An arginine, long and positively charged, stands among glutamates and small greasy side chains on the strands that form this site. The target is an ASCH domain-containing protein from the TACK group of archaea, possibly just one domain of it, and the binder is a nanobody. Every structure here comes from a model, and the effects on binding are predictions from assessing those interfaces, not measurements.

Target sequence: MQKKLKFKGKYKEALISGRKKTTLRLSTELKPGDIVILEAGEEELGEAVIERVLDIRIEELTDKHAAEDGFSSKAELLRELKSIYGSSVLREGTRLKLIKFELRKGEVGEK

Starting nanobody: EVQLVESGGGVVQPGGSLRLSCVASRISVRLRSFAWYRQTPGNQRDWLATILVSGSTVYADSVKGRFTVSRDNAKNTVYLQMNSLRPEDTALYYCRDNKNDYWGQGTLVTVSS

Predicted complex (target, then binder):
Amino acid sequence: MQKKLKFKGKYKEALISGRKKTTLRLSTELKPGDIVILEAGEEELGEAVIERVLDIRIEELTDKHAAEDGFSSKAELLRELKSIYGSSVLREGTRLKLIKFELRKGEVGEK
Amino acid sequence: EVQLVESGGGVVQPGGSLRLSCVASRISVRLRSFAWYRQTPGNQRDWLATILVSGSTVYADSVKGRFTVSRDNAKNTVYLQMNSLRPEDTALYYCRDNKNDYWGQGTLVTVSS
């Protein structure tokens, strides 16, 4: 059974366009090379390959990390993380998994 | 039972090239995604490259621009073309299909003078 990587529906266009190519999670069992189905809301977007899984502390996040996560600034990324995980995620030293992926929008053709 | 057999490894000088082969049996390479990994002693296997069923390819940053994954459906074979080889590319190389736990014995690549 193929693993899914799920997102809120509001991220659909950012994911499809490639503006969002990372996600920050508290934990993951995904490893580089894994193939997952990306899902936004109720819609499957296609297959993605996990390129990297890195440990990162909350205070190490930068505007570049935010941009790759689909946000205009670090401040907006942190607001979203707080919204998802609660304010405790913002404490210095909090560890997150930075997952980088490559979405390939290819439906499996008729075979 | 699916079998994947890697070959094509050898000793090559820095800057050289090698093409690795992964011959599949009991599955069609056209119908699966395949990935190449490598492993050095004492370390975990590192993902290098994937070719999806669609034919799309994805590469790890460490090999992007130097390695190319491809397949030949007629020979039921997946290839890894490795160019501009460096000593740090020395490793045991494996192919793997996306469904699973099937790892071959690998093929050894040594980049050294």

Numbering runs sequentially along each chain, not by an antibody scheme. At the start, the binder's framework Trp47 lies against the target's Pro32, Gly33, Val49 and Glu51, while CDR2 runs alongside the target's Arg104. Each round's swaps are made in the running best and judged against it.

Problem: What does L52Y + N98Q do to the starting design?

Solution: Predicted affinity falls sharply. The binder's Leu52, in CDR2, rests on the target's Ile35, Val49 and Arg104, and Asn98, in CDR3, also meets Ile35. Both replacements are larger, but the variant cannot be placed reliably, and neither swap can be singled out.

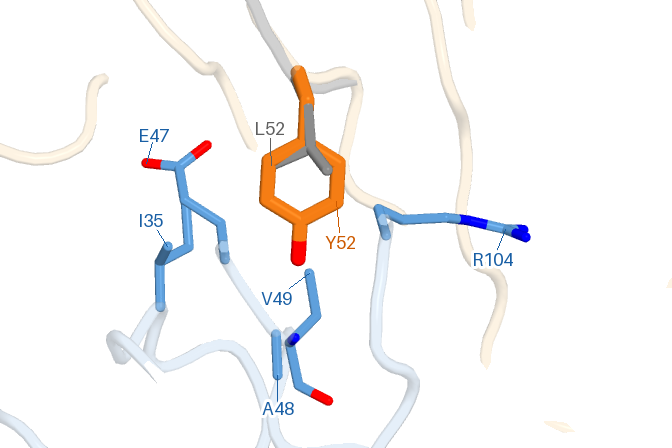
L52Y overlaid on the earlier pose near target Ile35, Val49 and Arg104, with the old side chain gray, the new one orange and target residues blue. The close-ups each come from a single predicted structure, whose polar contacts are dashed; some don't hold up in repeat predictions, and the text doesn't count them.

Problem: How does L52Y fare alone?

Solution: It is predicted to be strongly deleterious. Again no dependable pose emerges, so tyrosine suffices for the loss. Its hydroxyl-bearing ring probably fits poorly where leucine nestles among aliphatic side chains.

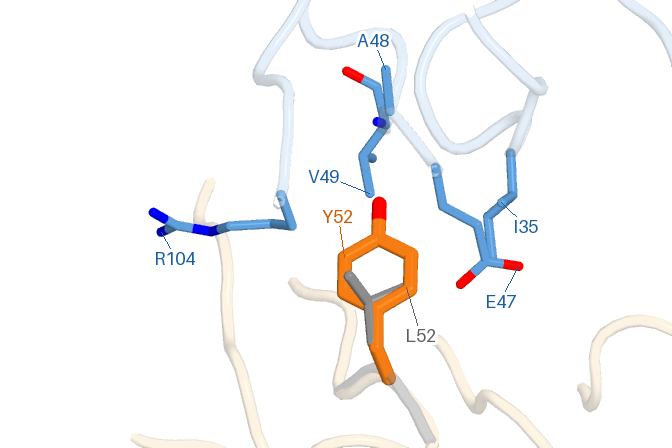
L52Y overlaid on the earlier pose beside target Ile35, Val49 and Arg104.

Problem: What follows from S33T + S56R?

Solution: The predicted effect is strongly negative. The binder's Ser33, in CDR1, grazes the target's Ile35, and Ser56, in CDR2, sits against Arg104. Bringing arginine next to arginine could cause repulsion, but the pose is uncertain and the threonine may contribute.

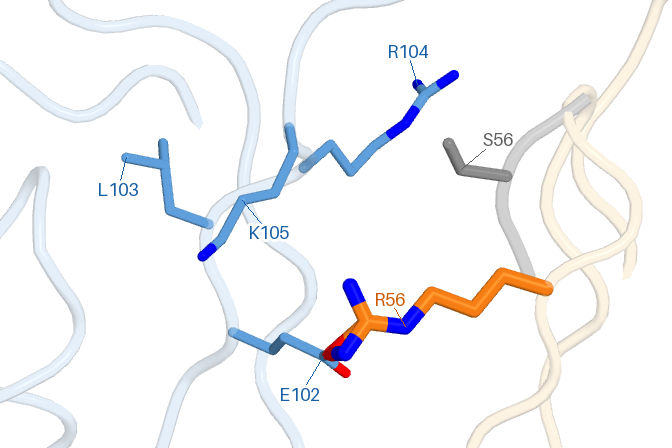
S56R near target Glu102, Arg104 and Lys105.

Problem: What happens with L52V?

Solution: Predicted affinity drops steeply, and the model finds no convincing complex. Valine keeps leucine's greasy character but is shorter, perhaps too short to span the target's Ile35, Val49 and Arg104.

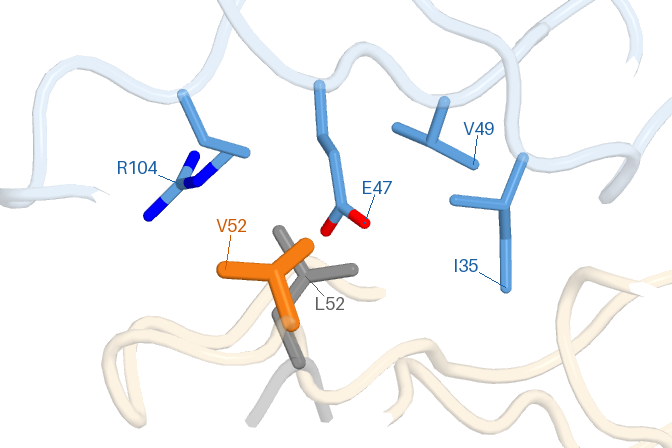
L52V beside target Ile35, Val49 and Arg104.

Problem: How does N100H, in CDR3, compare?

Solution: The predicted effect is negative, though milder than the preceding losses. Neither asparagine nor histidine keeps in touch with the target, so contacts do not explain it.

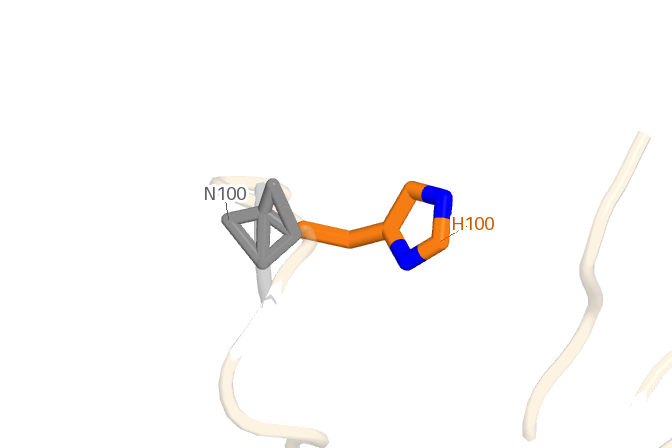
N100H, with no target residue close enough to draw.

Problem: What comes of L31G + T50I?

Solution: The pair is predicted to be highly deleterious, leaving no trustworthy pose. The binder's Leu31, in CDR1, has no lasting target contact, while Thr50, in CDR2, touches the target's Val49. Glycine might loosen its loop, or isoleucine might crowd the interface.

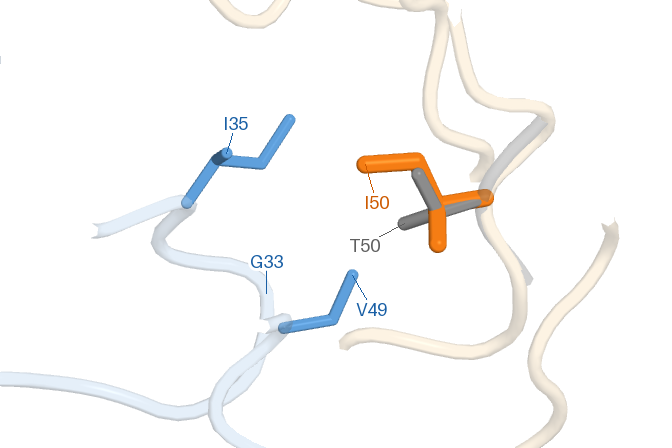
T50I overlaid on the earlier pose near target Gly33, Ile35 and Val49.

Problem: What is the effect of T50V + L52I?

Solution: Predicted affinity falls a long way. Both original residues contact the target's Val49, and the variant's placement is unresolved. Valine drops threonine's hydroxyl and isoleucine moves leucine's branch toward the backbone, so even modest changes seem to upset this patch when combined.

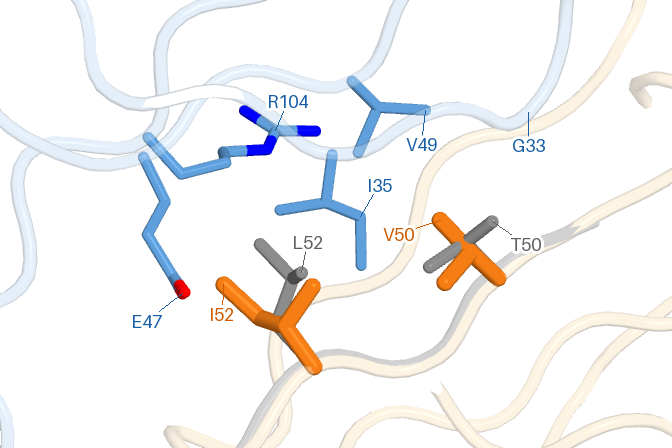
T50V + L52I overlaid on the earlier pose near target Ile35, Val49 and Arg104.

Problem: Where does S33G + V58I lead?

Solution: To a large fall in predicted affinity. Glycine removes the binder side chain that brushes the target's Ile35, and isoleucine enlarges CDR2's Val58, which sits among the target's Val49, Glu51, Glu102 and Arg104. The resulting pose is too doubtful to apportion blame.

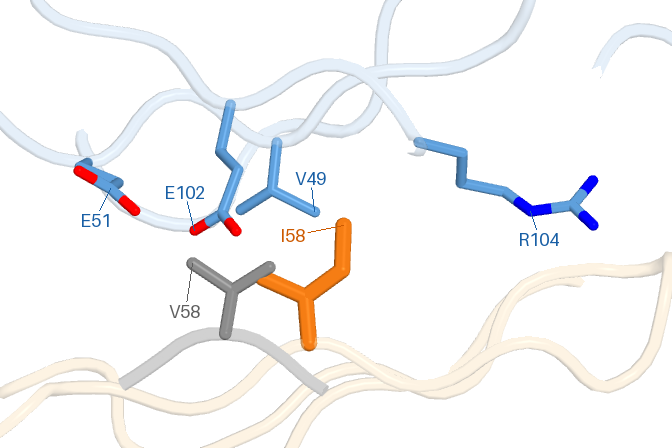
V58I among target Val49, Glu51, Glu102 and Arg104.

Problem: What does S33R + S56N do?

Solution: Its predicted effect is severely negative. The binder's small serines by the target's Ile35 and Arg104 both give way to larger residues, and no credible pose remains. Crowding is possible at either position.

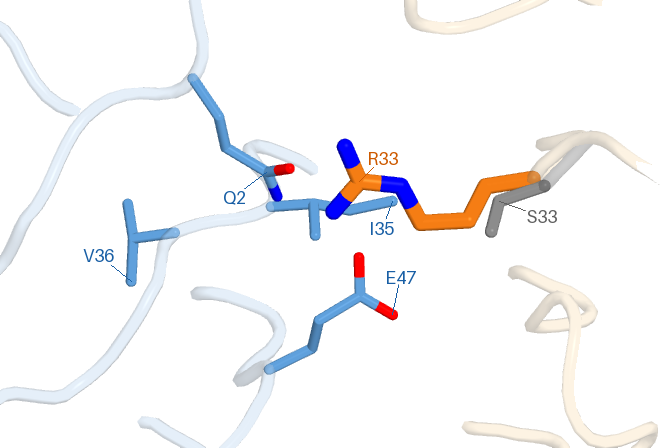
S33R overlaid on the earlier pose near target Gln2, Ile35 and Glu47.

Problem: How does L52F fare?

Solution: It is predicted to be strongly deleterious, with no settled binding mode. Phenylalanine lacks tyrosine's hydroxyl, so polarity alone cannot explain the losses here. With valine also disfavored, the target's Ile35, Val49 and Arg104 appear to select for leucine's size and shape.

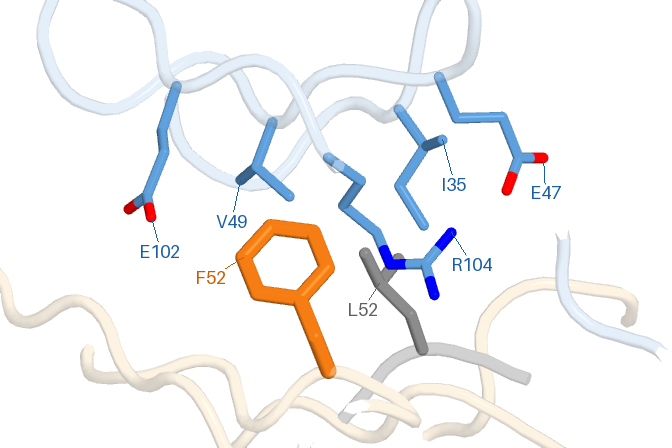
L52F beside target Ile35, Val49 and Arg104.

Problem: What follows from S28P, in CDR1?

Solution: Predicted affinity rises, and this becomes the running best. Neither residue holds a contact with the target. Proline may stiffen the loop helpfully, but the contacts offer no explanation.

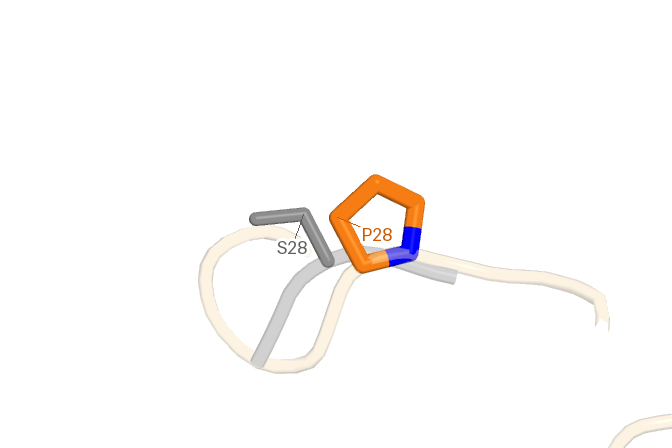
S28P, with no target residue close enough to draw.

Problem: What happens with R32N + N98V?

Solution: The pair is predicted to be beneficial and joins S28P in the running best. In CDR1, Asn32 gives up arginine's contact with the target's Glu110. Val98 keeps asparagine's contact with the target's Ile35, plausibly a better match of greasy surfaces. Elsewhere, the binder's Tyr37 gains a hydrogen bond to the backbone of the target's Pro32, and its Arg96 forms a salt bridge with Asp34. The credit belongs to the swaps jointly.

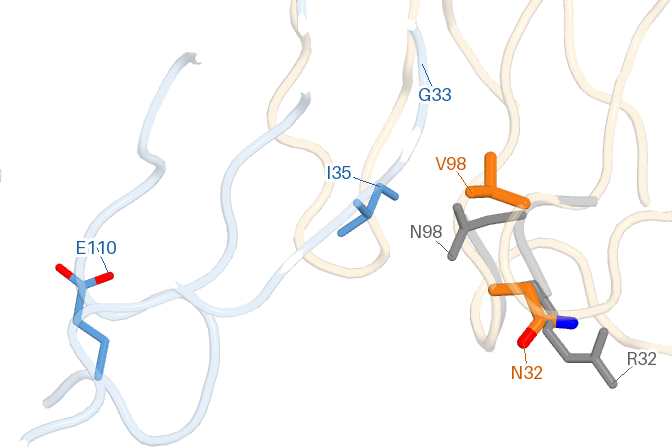
R32N + N98V with target Gly33, Ile35 and Glu110.

Problem: How does S54Y + V58R compare?

Solution: Predicted affinity plunges. The binder's Ser54, in CDR2, has no persistent target contact, whereas Val58 lies against the target's Val49, Glu102 and Arg104. Arginine might pair with the glutamate but brings bulk and like charge toward Arg104. Without a reliable pose, tyrosine's part is also unknown.

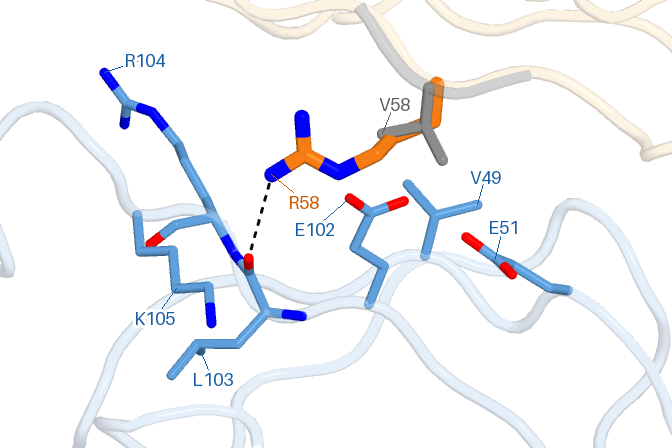
V58R near target Val49, Glu51, Glu102 and Arg104.

Problem: What is the effect of R96S, in CDR3?

Solution: The predicted effect is strongly negative, and the complex no longer takes a clear form. Serine has neither the reach nor the charge for arginine's salt bridge with the target's Asp34, which suggests that this pairing helps anchor the binder.

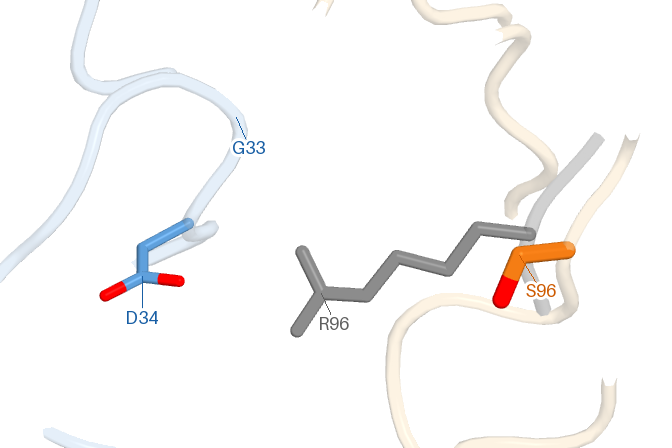
R96S near target Gly33 and Asp34.

Problem: What comes of S54N + S56E?

Solution: Together they are predicted to be very deleterious. The binder's Ser54 has no firm partner, and Ser56 adjoins the target's Arg104. Glutamate could in principle complement that arginine, yet no convincing pose forms. This turn may prefer small residues whatever their charge, though neither swap is isolated.

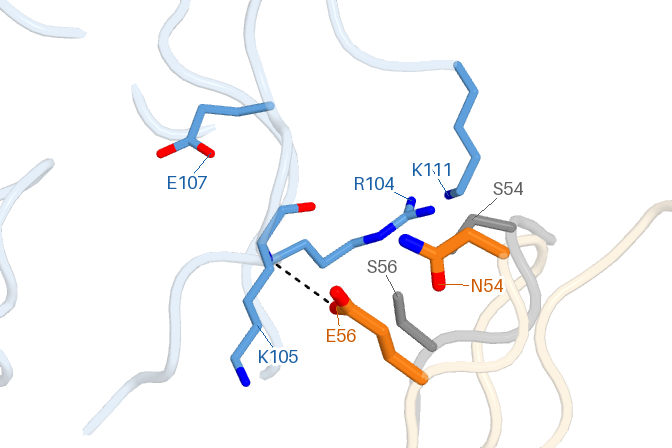
S54N + S56E near target Arg104, Lys105 and Glu107.

Problem: How does V58I fare alone?

Solution: Predicted affinity falls heavily, and the binder's position becomes uncertain. One added carbon is enough, implying little spare room against the target's Val49, Glu102 and Arg104. This swap could account for the loss with S33G + V58I.

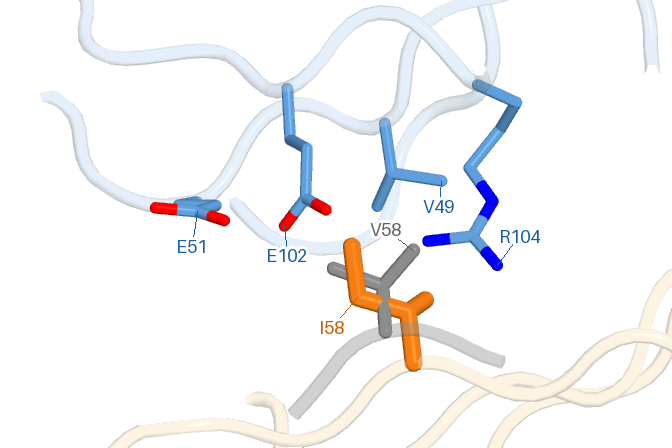
V58I beside target Val49, Glu51, Glu102 and Arg104.

Problem: What does L52V + Y59D do?

Solution: The predicted effect is markedly negative, without a dependable pose. The binder's Leu52 here contacts the target's Ile35 and Arg104, and Tyr59, in CDR2, skims Glu51. Aspartate might repel that glutamate, but L52V has already produced a large predicted loss by itself.

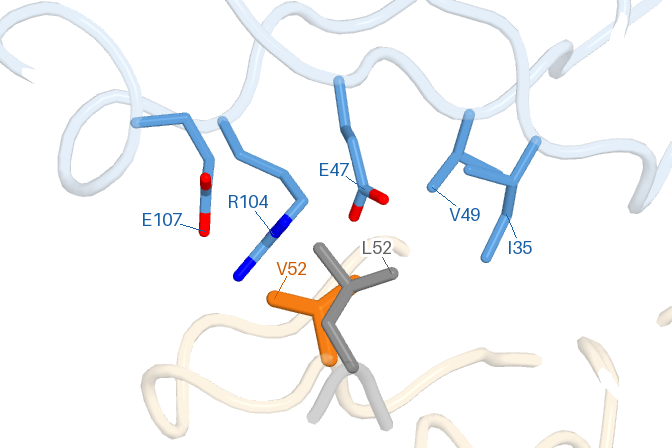
L52V near target Ile35, Val49 and Arg104.

Problem: Where does N32R + T57I lead?

Solution: Predicted affinity rises, and both swaps enter the running best. The restored Arg32 regains contact with the target's Glu110. Ile57, in CDR2, retains threonine's hydrogen bond to the target's Arg104, a backbone interaction that needs no hydroxyl. The binder's Ser33 gains a backbone hydrogen bond to Glu110 and its Thr50 reaches Ile35, although its Asp97 comes near Glu110's like charge. Neither swap can be credited separately.

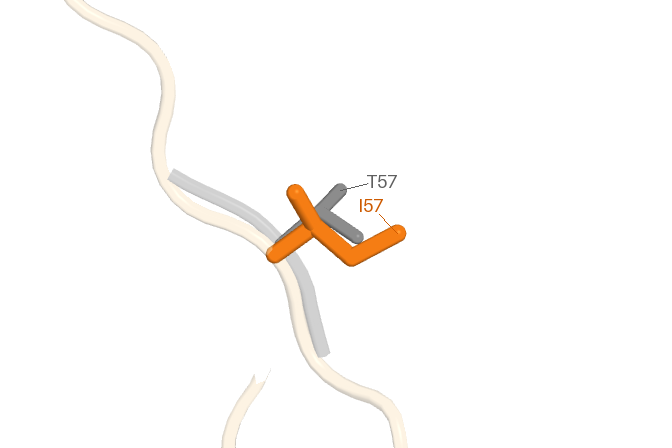
T57I, with no target residue close enough to draw.

Problem: What happens with K99L, in CDR3?

Solution: It is predicted to be strongly deleterious. Lysine hydrogen-bonds to the target's Gln2, forms a salt bridge with Glu47 and lies along Ile35 and Glu110. Leucine merely touches Gln2. The binder's Arg32 and Ser33 also lose Glu110, and its Ser54 loses a hydrogen bond to Glu107, suggesting that lysine helps hold this acidic loop in place.

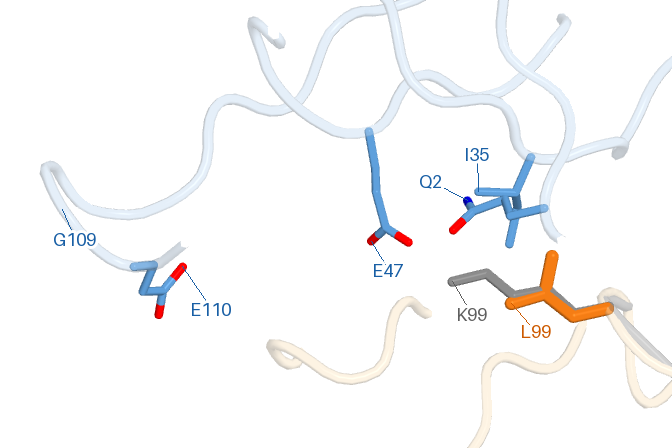
K99L near target Gln2, Ile35, Glu47 and Glu110.

The best design overall carries S28P + T57I + N98V, with Arg32 back as it began. Its predicted affinity is far above the start's, and its interface is modelled with confidence.

Final nanobody: EVQLVESGGGVVQPGGSLRLSCVASRIPVRLRSFAWYRQTPGNQRDWLATILVSGSIVYADSVKGRFTVSRDNAKNTVYLQMNSLRPEDTALYYCRDVKNDYWGQGTLVTVSS

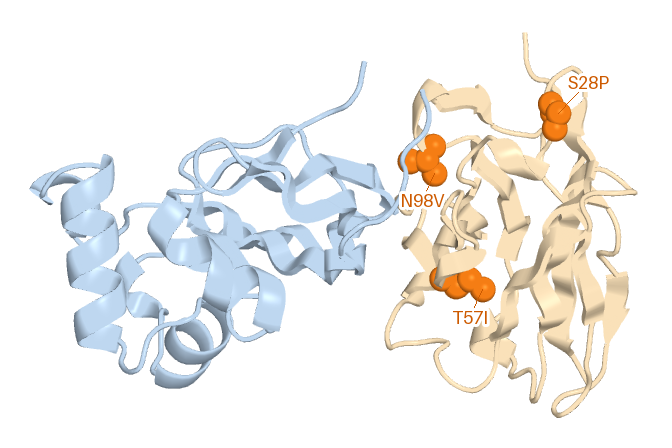
The final complex, with the target pale blue, the binder pale orange and side chains that differ from the start as orange spheres.

The predictions favor a close fit over the target's Ile35, Val49 and Arg104. The binder's Trp47, Thr50, Leu52 and Val58 cover this patch, with leucine preferred at 52 and compact valine at 58. The backbone of Ile57 bonds to Arg104, and greasy Val98 meets Ile35, though both arrive through paired swaps.

Around that core, the predictions favor long, positive side chains facing the target's acids: Arg96 for Asp34, Lys99 for Glu47 and, less certainly, Arg32 for Glu110. Hydrogen bonds from the binder's Tyr37, Ser33 and Ser54 complete the rim, and proline is favored at 28, away from the interface.

They disfavor rings or valine at 52, extra bulk at 58, histidine at 100, and neutral replacements for Arg96 or Lys99. The binder's Thr50 and its serines at 33, 54 and 56 are also safest kept, although the evidence there comes only from combined swaps.